The target is an NAD(P)-binding domain-containing protein from Sphingobacteriaceae, possibly just one domain of it.

Target sequence: MRIGIIGLGDMGKLYAKAFSKAGYTVCGCDMPVNRERLEDELNPLGITLMDDGKDVSRVSDLIIYSVEADKLEQVVAQYGPATKYGAIVAGQTSVKHPEIAIFEKYLPADAQIITFHA

The binder is a nanobody, numbered sequentially along its chain rather than by an antibody scheme.

Starting sequence: QVQLVESGGGLAQAGGSLRLSCAASGRIFFLAEMAWFRQPPGKEREFVAAGIVSSGSTYYADSVKGRFTISRDNAKNTVYLQMNSLKPEDTAVYYCAASLLPIGGLPEFYVYWGQGTQVTVSS

Predicted complex (target, then binder):
Amino acid sequence: MRIGIIGLGDMGKLYAKAFSKAGYTVCGCDMPVNRERLEDELNPLGITLMDDGKDVSRVSDLIIYSVEADKLEQVVAQYGPATKYGAIVAGQTSVKHPEIAIFEKYLPADAQIITFHA
Amino acid sequence: QVQLVESGGGLAQAGGSLRLSCAASGRIFFLAEMAWFRQPPGKEREFVAAGIVSSGSTYYADSVKGRFTISRDNAKNTVYLQMNSLKPEDTAVYYCAASLLPIGGLPEFYVYWGQGTQVTVSS
């Protein structure tokens, strides 16, 4: 099972490190300006940085979007359509609002949408 | 939907043993970790034990180390809690939980919860 993290801020890194420590194959992406710093931090932990979030979407069985709420729709519109058939897609927000509607709009119909918090 | 159902609770004497079971059913797409929590009377829910699905690694709250053992039957989607050397302090409702993240111990990361099974330990 491959885990993909879109957005490698503090929470995204937390998720990536936890899955890697648990023995999963992990990849992720972030803004290009952050690429070198994130590679230096995360590659030693077995986490693969990808240039394009579409590549993360294509290879991952579980995809976690860990981006700011005000950027979620833009990011999902850009990378969501490339989501692997039957992939599980999760957002990180604990608040009830339109995250699910965004995923439903841009993800393939067979994607399974979940949230981390009840 | 995923349902978790606990069983095996009941009354025990101090020093005795009980074995809890948690069966998972429904559409199970992905789980990273399965765990046991408990809620003592009048207290907050607390972590007991967890097992990481991918590696089989286990970890325990300090209060139960050496007395409780979590195990998993891969064929049955079932996790067990073997509770030995029971103490009155172990009296609680025991909950089975499952997480998409292997970051056990924090209840907010567990997506699926059972309804609980009562364990009562008398002196």

The target's site combines a helical face (Met11, Tyr15, Ala18, Phe19, Lys21, Ala22), strand residues including Leu62, Ile88, Gln112, Ile114 and Phe116, and the loop residues Met1, Tyr24, His117 and Ala118. All structures and binding effects here are computed predictions, not experimental findings.

Each mutant is built on the reference, the best design so far, and compared with it. Substitutions are always in the nanobody.

## Mutant 1

I'm tempted to drop Phe30Thr/Leu100Trp/Glu108Ile from the panel. Would that mean missing a better binder?

Prediction: No, drop it; modelled binding declines sharply.

In the reference, CDR1's Phe30 nestles among the target's Met1, Phe19, Tyr24 and Leu62. In CDR3, Leu100 lies against target Ile114 and Phe116, and Glu108 makes a backbone hydrogen bond to target His117. The mutant has no reliable pose. Threonine may underfill one hydrophobic patch while tryptophan crowds another, but we cannot separate the effects.

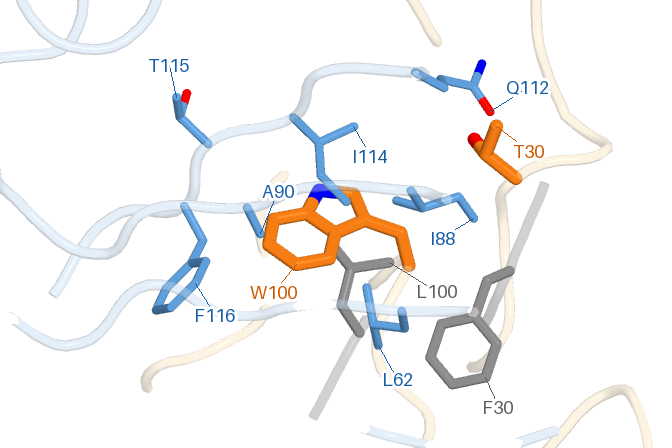
Leu100Trp and Phe30Thr near target Leu62, Ile88, Ile114 and Phe116, with old side chains gray, new ones orange and target residues blue. Here and below, any dashes link polar atoms that lie close in one sampled model; the text goes by what most predictions agree on, which may be fewer bonds.

## Mutant 2

Would Phe30Trp/Ser55Pro/Ile103Val bind the target better or worse than the reference?

Prediction: Much worse, with no dependable pose.

Tryptophan keeps position 30 aromatic but may be too bulky. Proline restricts CDR2 where Ser55 grazes target Ala22, and valine shortens CDR3's Ile103, which rests on target Leu14 and Ala18. Any of these could contribute.

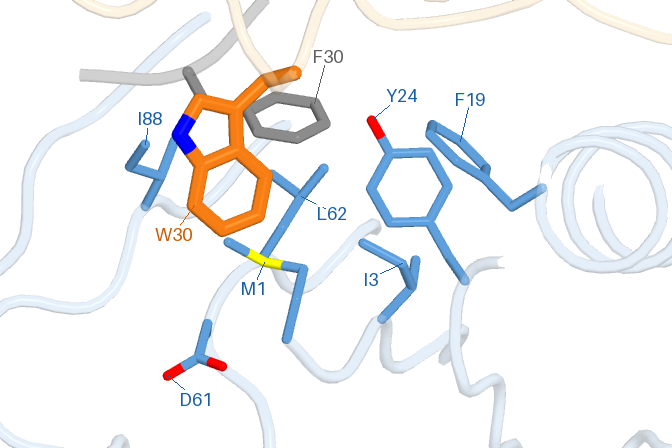
Phe30Trp with target Met1, Phe19, Tyr24 and Leu62.

## Mutant 3

Would Ile103Tyr/Phe109Met be a stronger or a weaker candidate for binding?

Prediction: Stronger, it seems.

Residue 103 moves along the target helix, from Leu14 and Ala18 to Lys21 and Ala22. A tyrosine ring can plausibly lie along the lysine's hydrocarbon stem while leaving its hydroxyl in water. Also in CDR3, Met109 gives up Phe109's contact with target His117 and finds no steady partner. Neither substitution is tested alone, and both enter the reference.

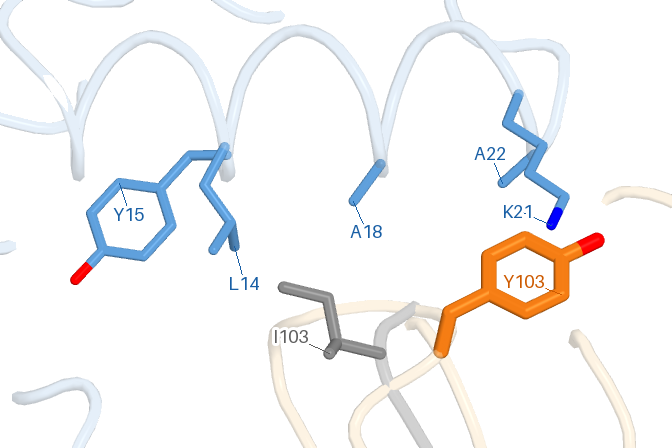
Ile103Tyr beside target Leu14, Ala18, Lys21 and Ala22.

## Mutant 4

Suppose we drop Ala32Glu/Tyr103Asn/Glu108Asp. Would we miss a better binder?

Prediction: No; expected binding falls steeply, and no convincing pose emerges.

CDR1's Ala32 sits at the edge of target Phe19 and Tyr24, probably an awkward place for a charge. Asparagine removes the ring that covers target Lys21 and Ala22, while aspartate shortens Glu108, now only brushing target His117.

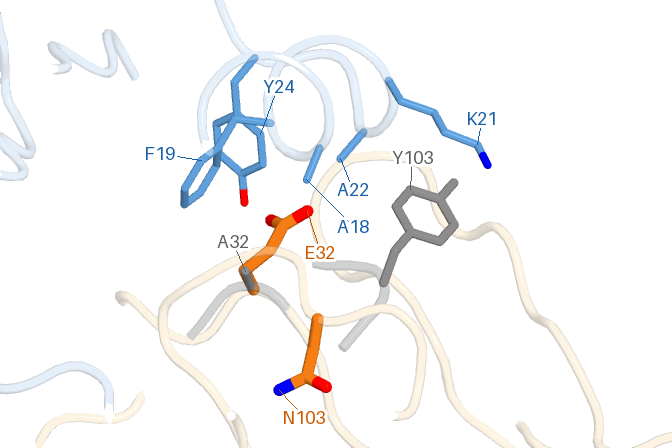
Tyr103Asn and Ala32Glu laid onto the reference pose, near target Phe19, Lys21, Ala22 and Tyr24.

## Mutant 5

Would Arg27His/Ile52Ser bind better or worse than the reference?

Prediction: Far worse, without a trustworthy pose.

CDR1's Arg27 only skims target Gln112, and CDR2's Ile52 leans on target Ala22. Serine gives up hydrophobic surface, and histidine lacks arginine's reach, but such modest contacts do not readily explain so large a loss.

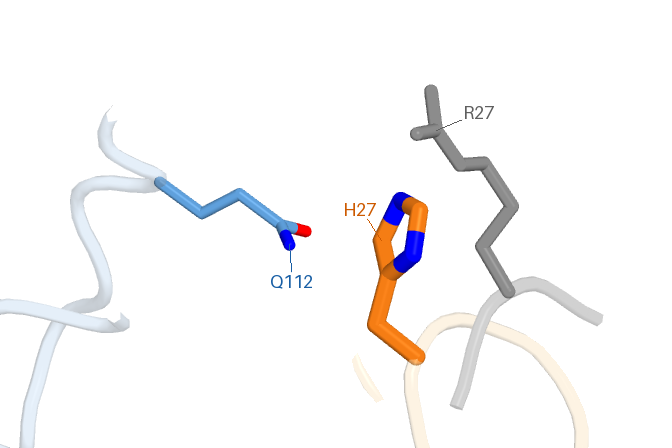
Arg27His near target Gln112.

## Mutant 6

Is Phe30Val/Val111Ile a stronger or a weaker candidate?

Prediction: Much weaker, it seems; the model cannot place it reliably.

Isoleucine adds a single carbon where CDR3's Val111 meets target Phe116. Valine removes the ring spanning the target's Met1, Phe19, Tyr24 and Leu62. That more drastic change is the likelier cause, though it is not isolated.

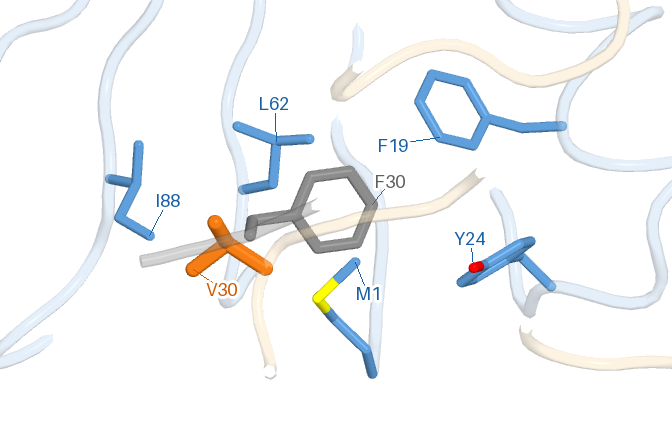
Phe30Val among target Met1, Phe19, Tyr24 and Leu62.

## Mutant 7

I'm tempted to drop Arg27Glu/Tyr110Phe. Would that cost us a better binder?

Prediction: No, drop it; computed binding declines severely, leaving no credible pose.

Glutamate reverses the charge near target Gln112, and phenylalanine removes a hydroxyl from CDR3's Tyr110, which hardly reaches target Ala118. Both original contacts are marginal. Arginine may matter through charge or loop shape, but the contacts cannot tell us.

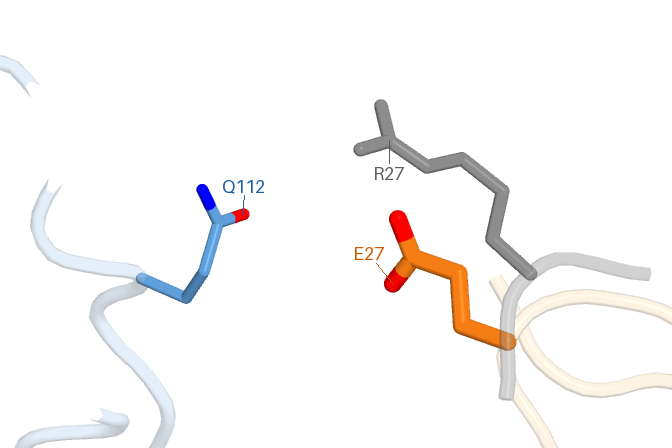
Arg27Glu laid onto the reference pose, near target Gln112.

## Mutant 8

Would Tyr103Leu/Tyr110Phe bind better or worse than the reference?

Prediction: Worse than the reference.

Leu103 settles on target Ala18 and leaves Lys21 and Ala22, suggesting that tyrosine's reach matters. Phe110 has no lasting contact, and the nanobody's Phe29 picks up target Ile114 without rescuing the result. Since a pose survives here with Tyr110Phe, Arg27Glu becomes the main suspect in the previous mutant.

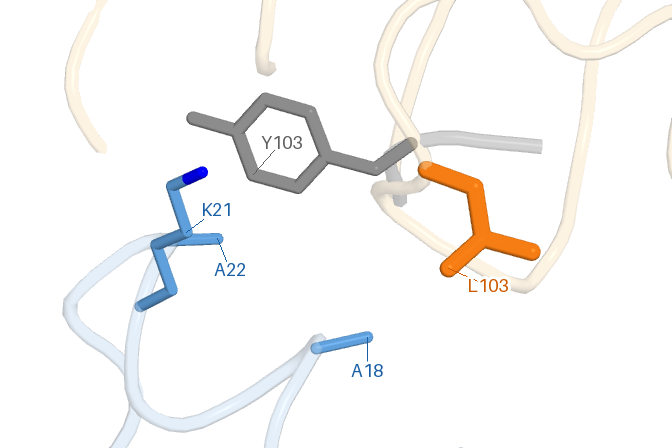
Tyr103Leu beside target Ala18, Lys21 and Ala22.

## Mutant 9

Would Phe29Arg/Leu31Ile/Ser54Asn be a stronger or a weaker candidate?

Prediction: Neither; it seems equivalent, so the reference stays.

In CDR2, Asn54 keeps serine's contact with target Tyr24 and its hydrogen bond to the Ala22 backbone, adding another to the Gly23 backbone. In CDR1, Arg29 abandons target Ile88 and Gln112 and just grazes Asp61, while residue 31 still only brushes target Tyr24.

The nanobody's Arg27 gains a hydrogen bond to target Gln112, and its Phe30 trades target Phe19 and Tyr24 for Ile88. Gains and losses may simply cancel.

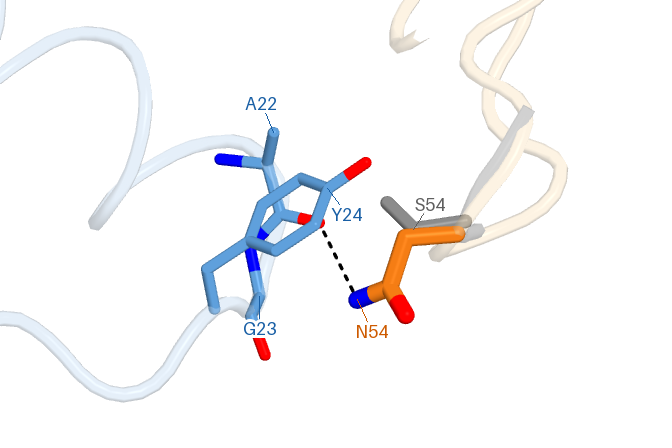
Ser54Asn beside target Ala22, Gly23 and Tyr24.

## Mutant 10

If we drop Leu101Tyr/Val111Asp, do we miss a better binder?

Prediction: No, drop it; modelled binding declines.

In CDR3, Tyr101 touches the same target residues as leucine: Tyr15, Phe19 and Phe116. Asp111 stays against target Phe116 and adds a hydrogen bond to the His117 backbone. The contacts alone do not explain the decline, but pulling polar groups out of water and onto an aromatic surface may cost more than that bond returns.

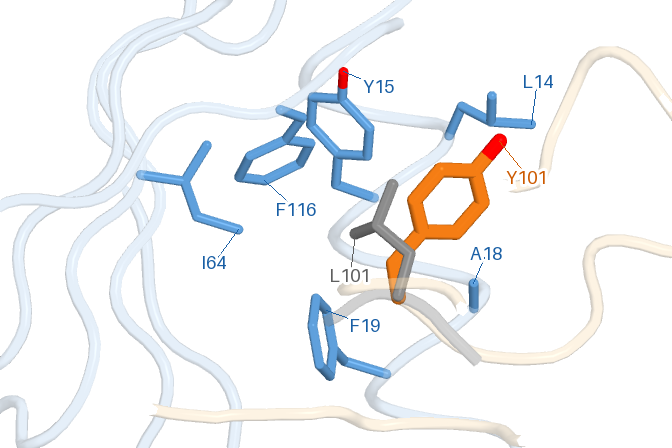
Leu101Tyr among target Tyr15, Phe19 and Phe116.

## Mutant 11

Would Phe29Pro/Leu31Ile/Leu101Met bind better or worse than the reference?

Prediction: Better than the reference.

Pro29 keeps target Ile88 and exchanges Gln112 for Ile114; its nonpolar ring suits these strand residues and may also stiffen CDR1. Flexible Met101 retains target Tyr15 and Phe116, leaves Phe19 and reaches Leu14 and Ala18. Ile31 remains peripheral, and the nanobody's Val111 adds target His117. All three substitutions carry forward, their individual shares unknown.

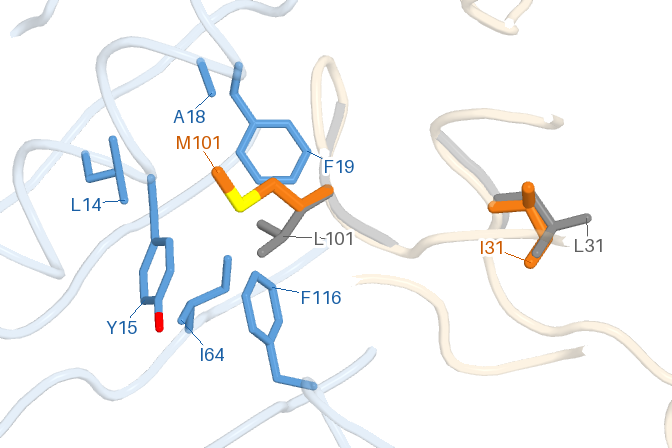
Leu101Met and Leu31Ile, with target Leu14, Tyr15, Ala18, Phe19 and Phe116.

## Mutant 12

Is Phe30Leu/Ser55Gly/Tyr110Asn a stronger or a weaker candidate?

Prediction: Far weaker, it seems, with no settled pose.

Ser55 and Tyr110 only skirt target Ala22 and Ala118, though replacing them could alter their loops. Leucine keeps position 30 hydrophobic but lacks a flat ring to set against target Phe19 and Tyr24. Hydrophobicity alone may be insufficient there.

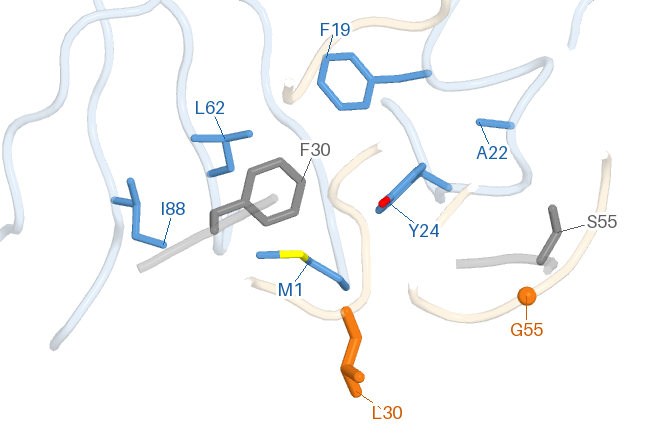
Phe30Leu and Ser55Gly laid onto the reference pose, near target Phe19, Ala22, Tyr24 and Leu62.

## Mutant 13

I'm tempted to drop Ile52Val/Met101Leu/Tyr110Trp. Would that mean missing a better binder?

Prediction: Yes, keep it; it is expected to bind better and becomes the reference.

The restored Leu101 contacts target Tyr15, Ala18 and Phe19, releasing Leu14 and Phe116. Val52 and Trp110 replace marginal contacts with no steady ones, so any benefit from them is probably indirect.

Elsewhere, the nanobody's Pro29 gains target Gln112, its Leu106 gains Met11 and its Glu108 gains Phe116. Its Leu100 loses target Phe116 and its Val111 loses His117. CDR3 appears to resettle, and leucine's return hints that methionine was not essential to the earlier gain.

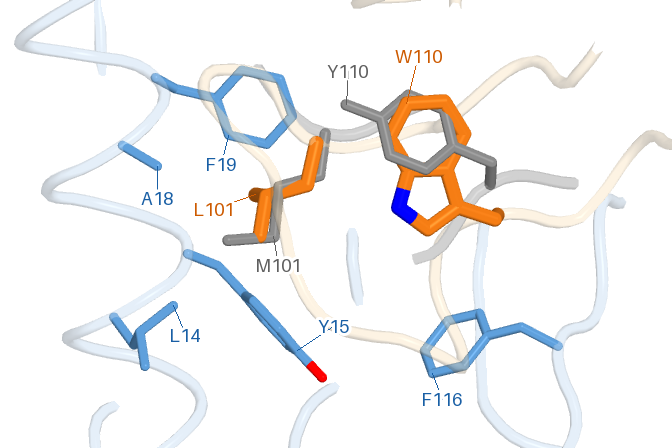
Met101Leu and Tyr110Trp, with target Tyr15, Ala18, Phe19 and Phe116.

## Mutant 14

Would Phe30Gly/Pro102Asn/Tyr103Thr bind better or worse than the reference?

Prediction: Much worse; no reliable pose remains.

Glycine removes the side chain facing target Met1, Phe19, Tyr24 and Leu62. CDR3 also loses Pro102, which sits on target Ala18, Phe19 and Ala22, and the ring covering target Lys21. Small or polar replacements probably cannot cover these surfaces.

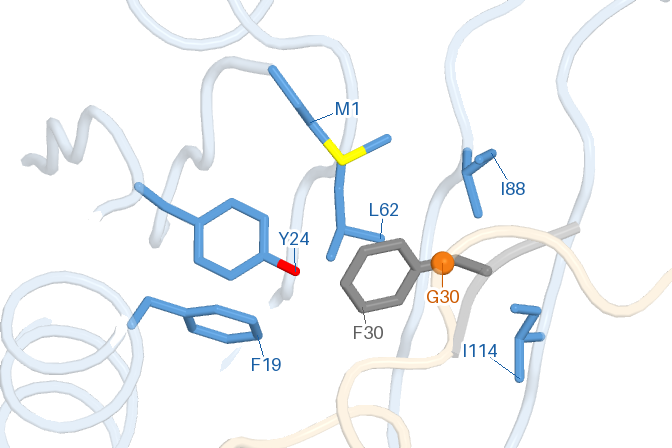
Phe30Gly laid onto the reference pose, among target Met1, Phe19, Tyr24 and Leu62.

## Mutant 15

Would Pro29Phe/Met109Phe be a stronger or a weaker candidate?

Prediction: Weaker, it seems.

Both substitutions restore starting residues. Phe29 meets the same target residues as proline: Ile88, Gln112 and Ile114. Met109 by now lies against target Tyr15 and Phe116, and Phe109 keeps both while adding His117.

The nanobody's Leu100 and Leu101 regain target Phe116, which its Glu108 leaves while forming a backbone hydrogen bond with Ala118. Its Leu106 loses target Met11. These exchanges offer no clear explanation, though proline's rigidity or methionine's adaptability may matter.

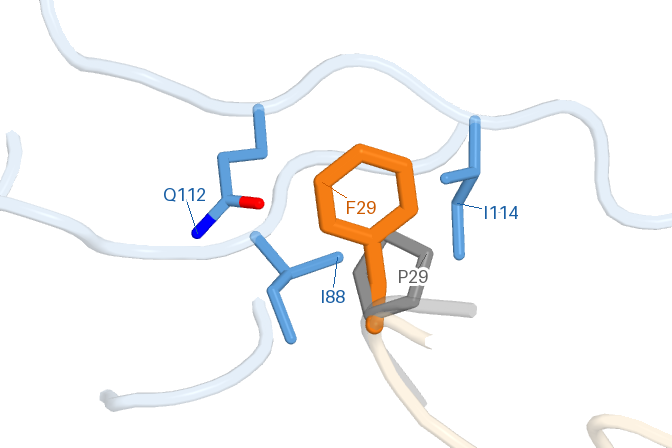
Pro29Phe beside target Ile88, Gln112 and Ile114.

## What the target wants

The best design is mutant 13, carrying Phe29Pro/Leu31Ile/Ile52Val/Ile103Tyr/Phe109Met/Tyr110Trp. It is predicted to bind far better than the starting nanobody, with moderate confidence in the modelled interface.

Final sequence: QVQLVESGGGLAQAGGSLRLSCAASGRIPFIAEMAWFRQPPGKEREFVAAGVVSSGSTYYADSVKGRFTISRDNAKNTVYLQMNSLKPEDTAVYYCAASLLPYGGLPEMWVYWGQGTQVTVSS

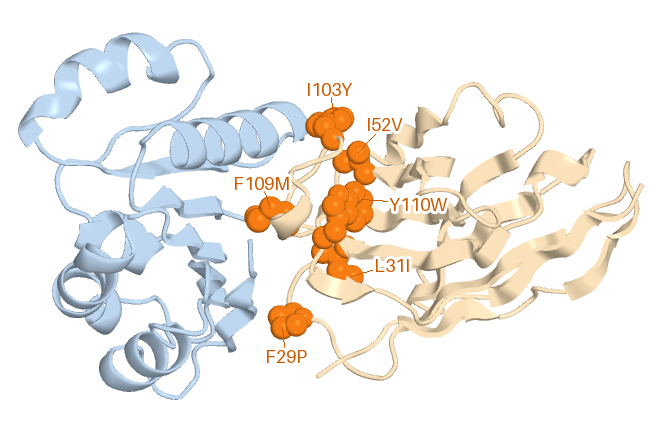
The final complex, with the target pale blue, the nanobody pale orange and side chains that differ from the start as orange spheres.

The predictions favor a largely hydrophobic interface. In CDR1, they favor Phe30 against target Met1, Phe19, Tyr24 and Leu62, compact Pro29 on the strands, and Arg27, which ends up hydrogen-bonded to target Gln112. In CDR2, a small polar residue at 54, serine or possibly asparagine, bonds to the target's Ala22 backbone.

In CDR3, they favor leucine or methionine at 101, Pro102 and a long aromatic Tyr103 along the target helix. Nonpolar Leu100, Leu106, Met109 and Val111 cover target Ile114, Met11, Tyr15 and Phe116 between them.

The models argue against replacing Phe30 or Arg27, shrinking Tyr103, and putting charged or polar groups at 32, 101 or 111. Because every mutant combines substitutions, each preference remains an inference, and extra contacts alone do not guarantee better predicted binding.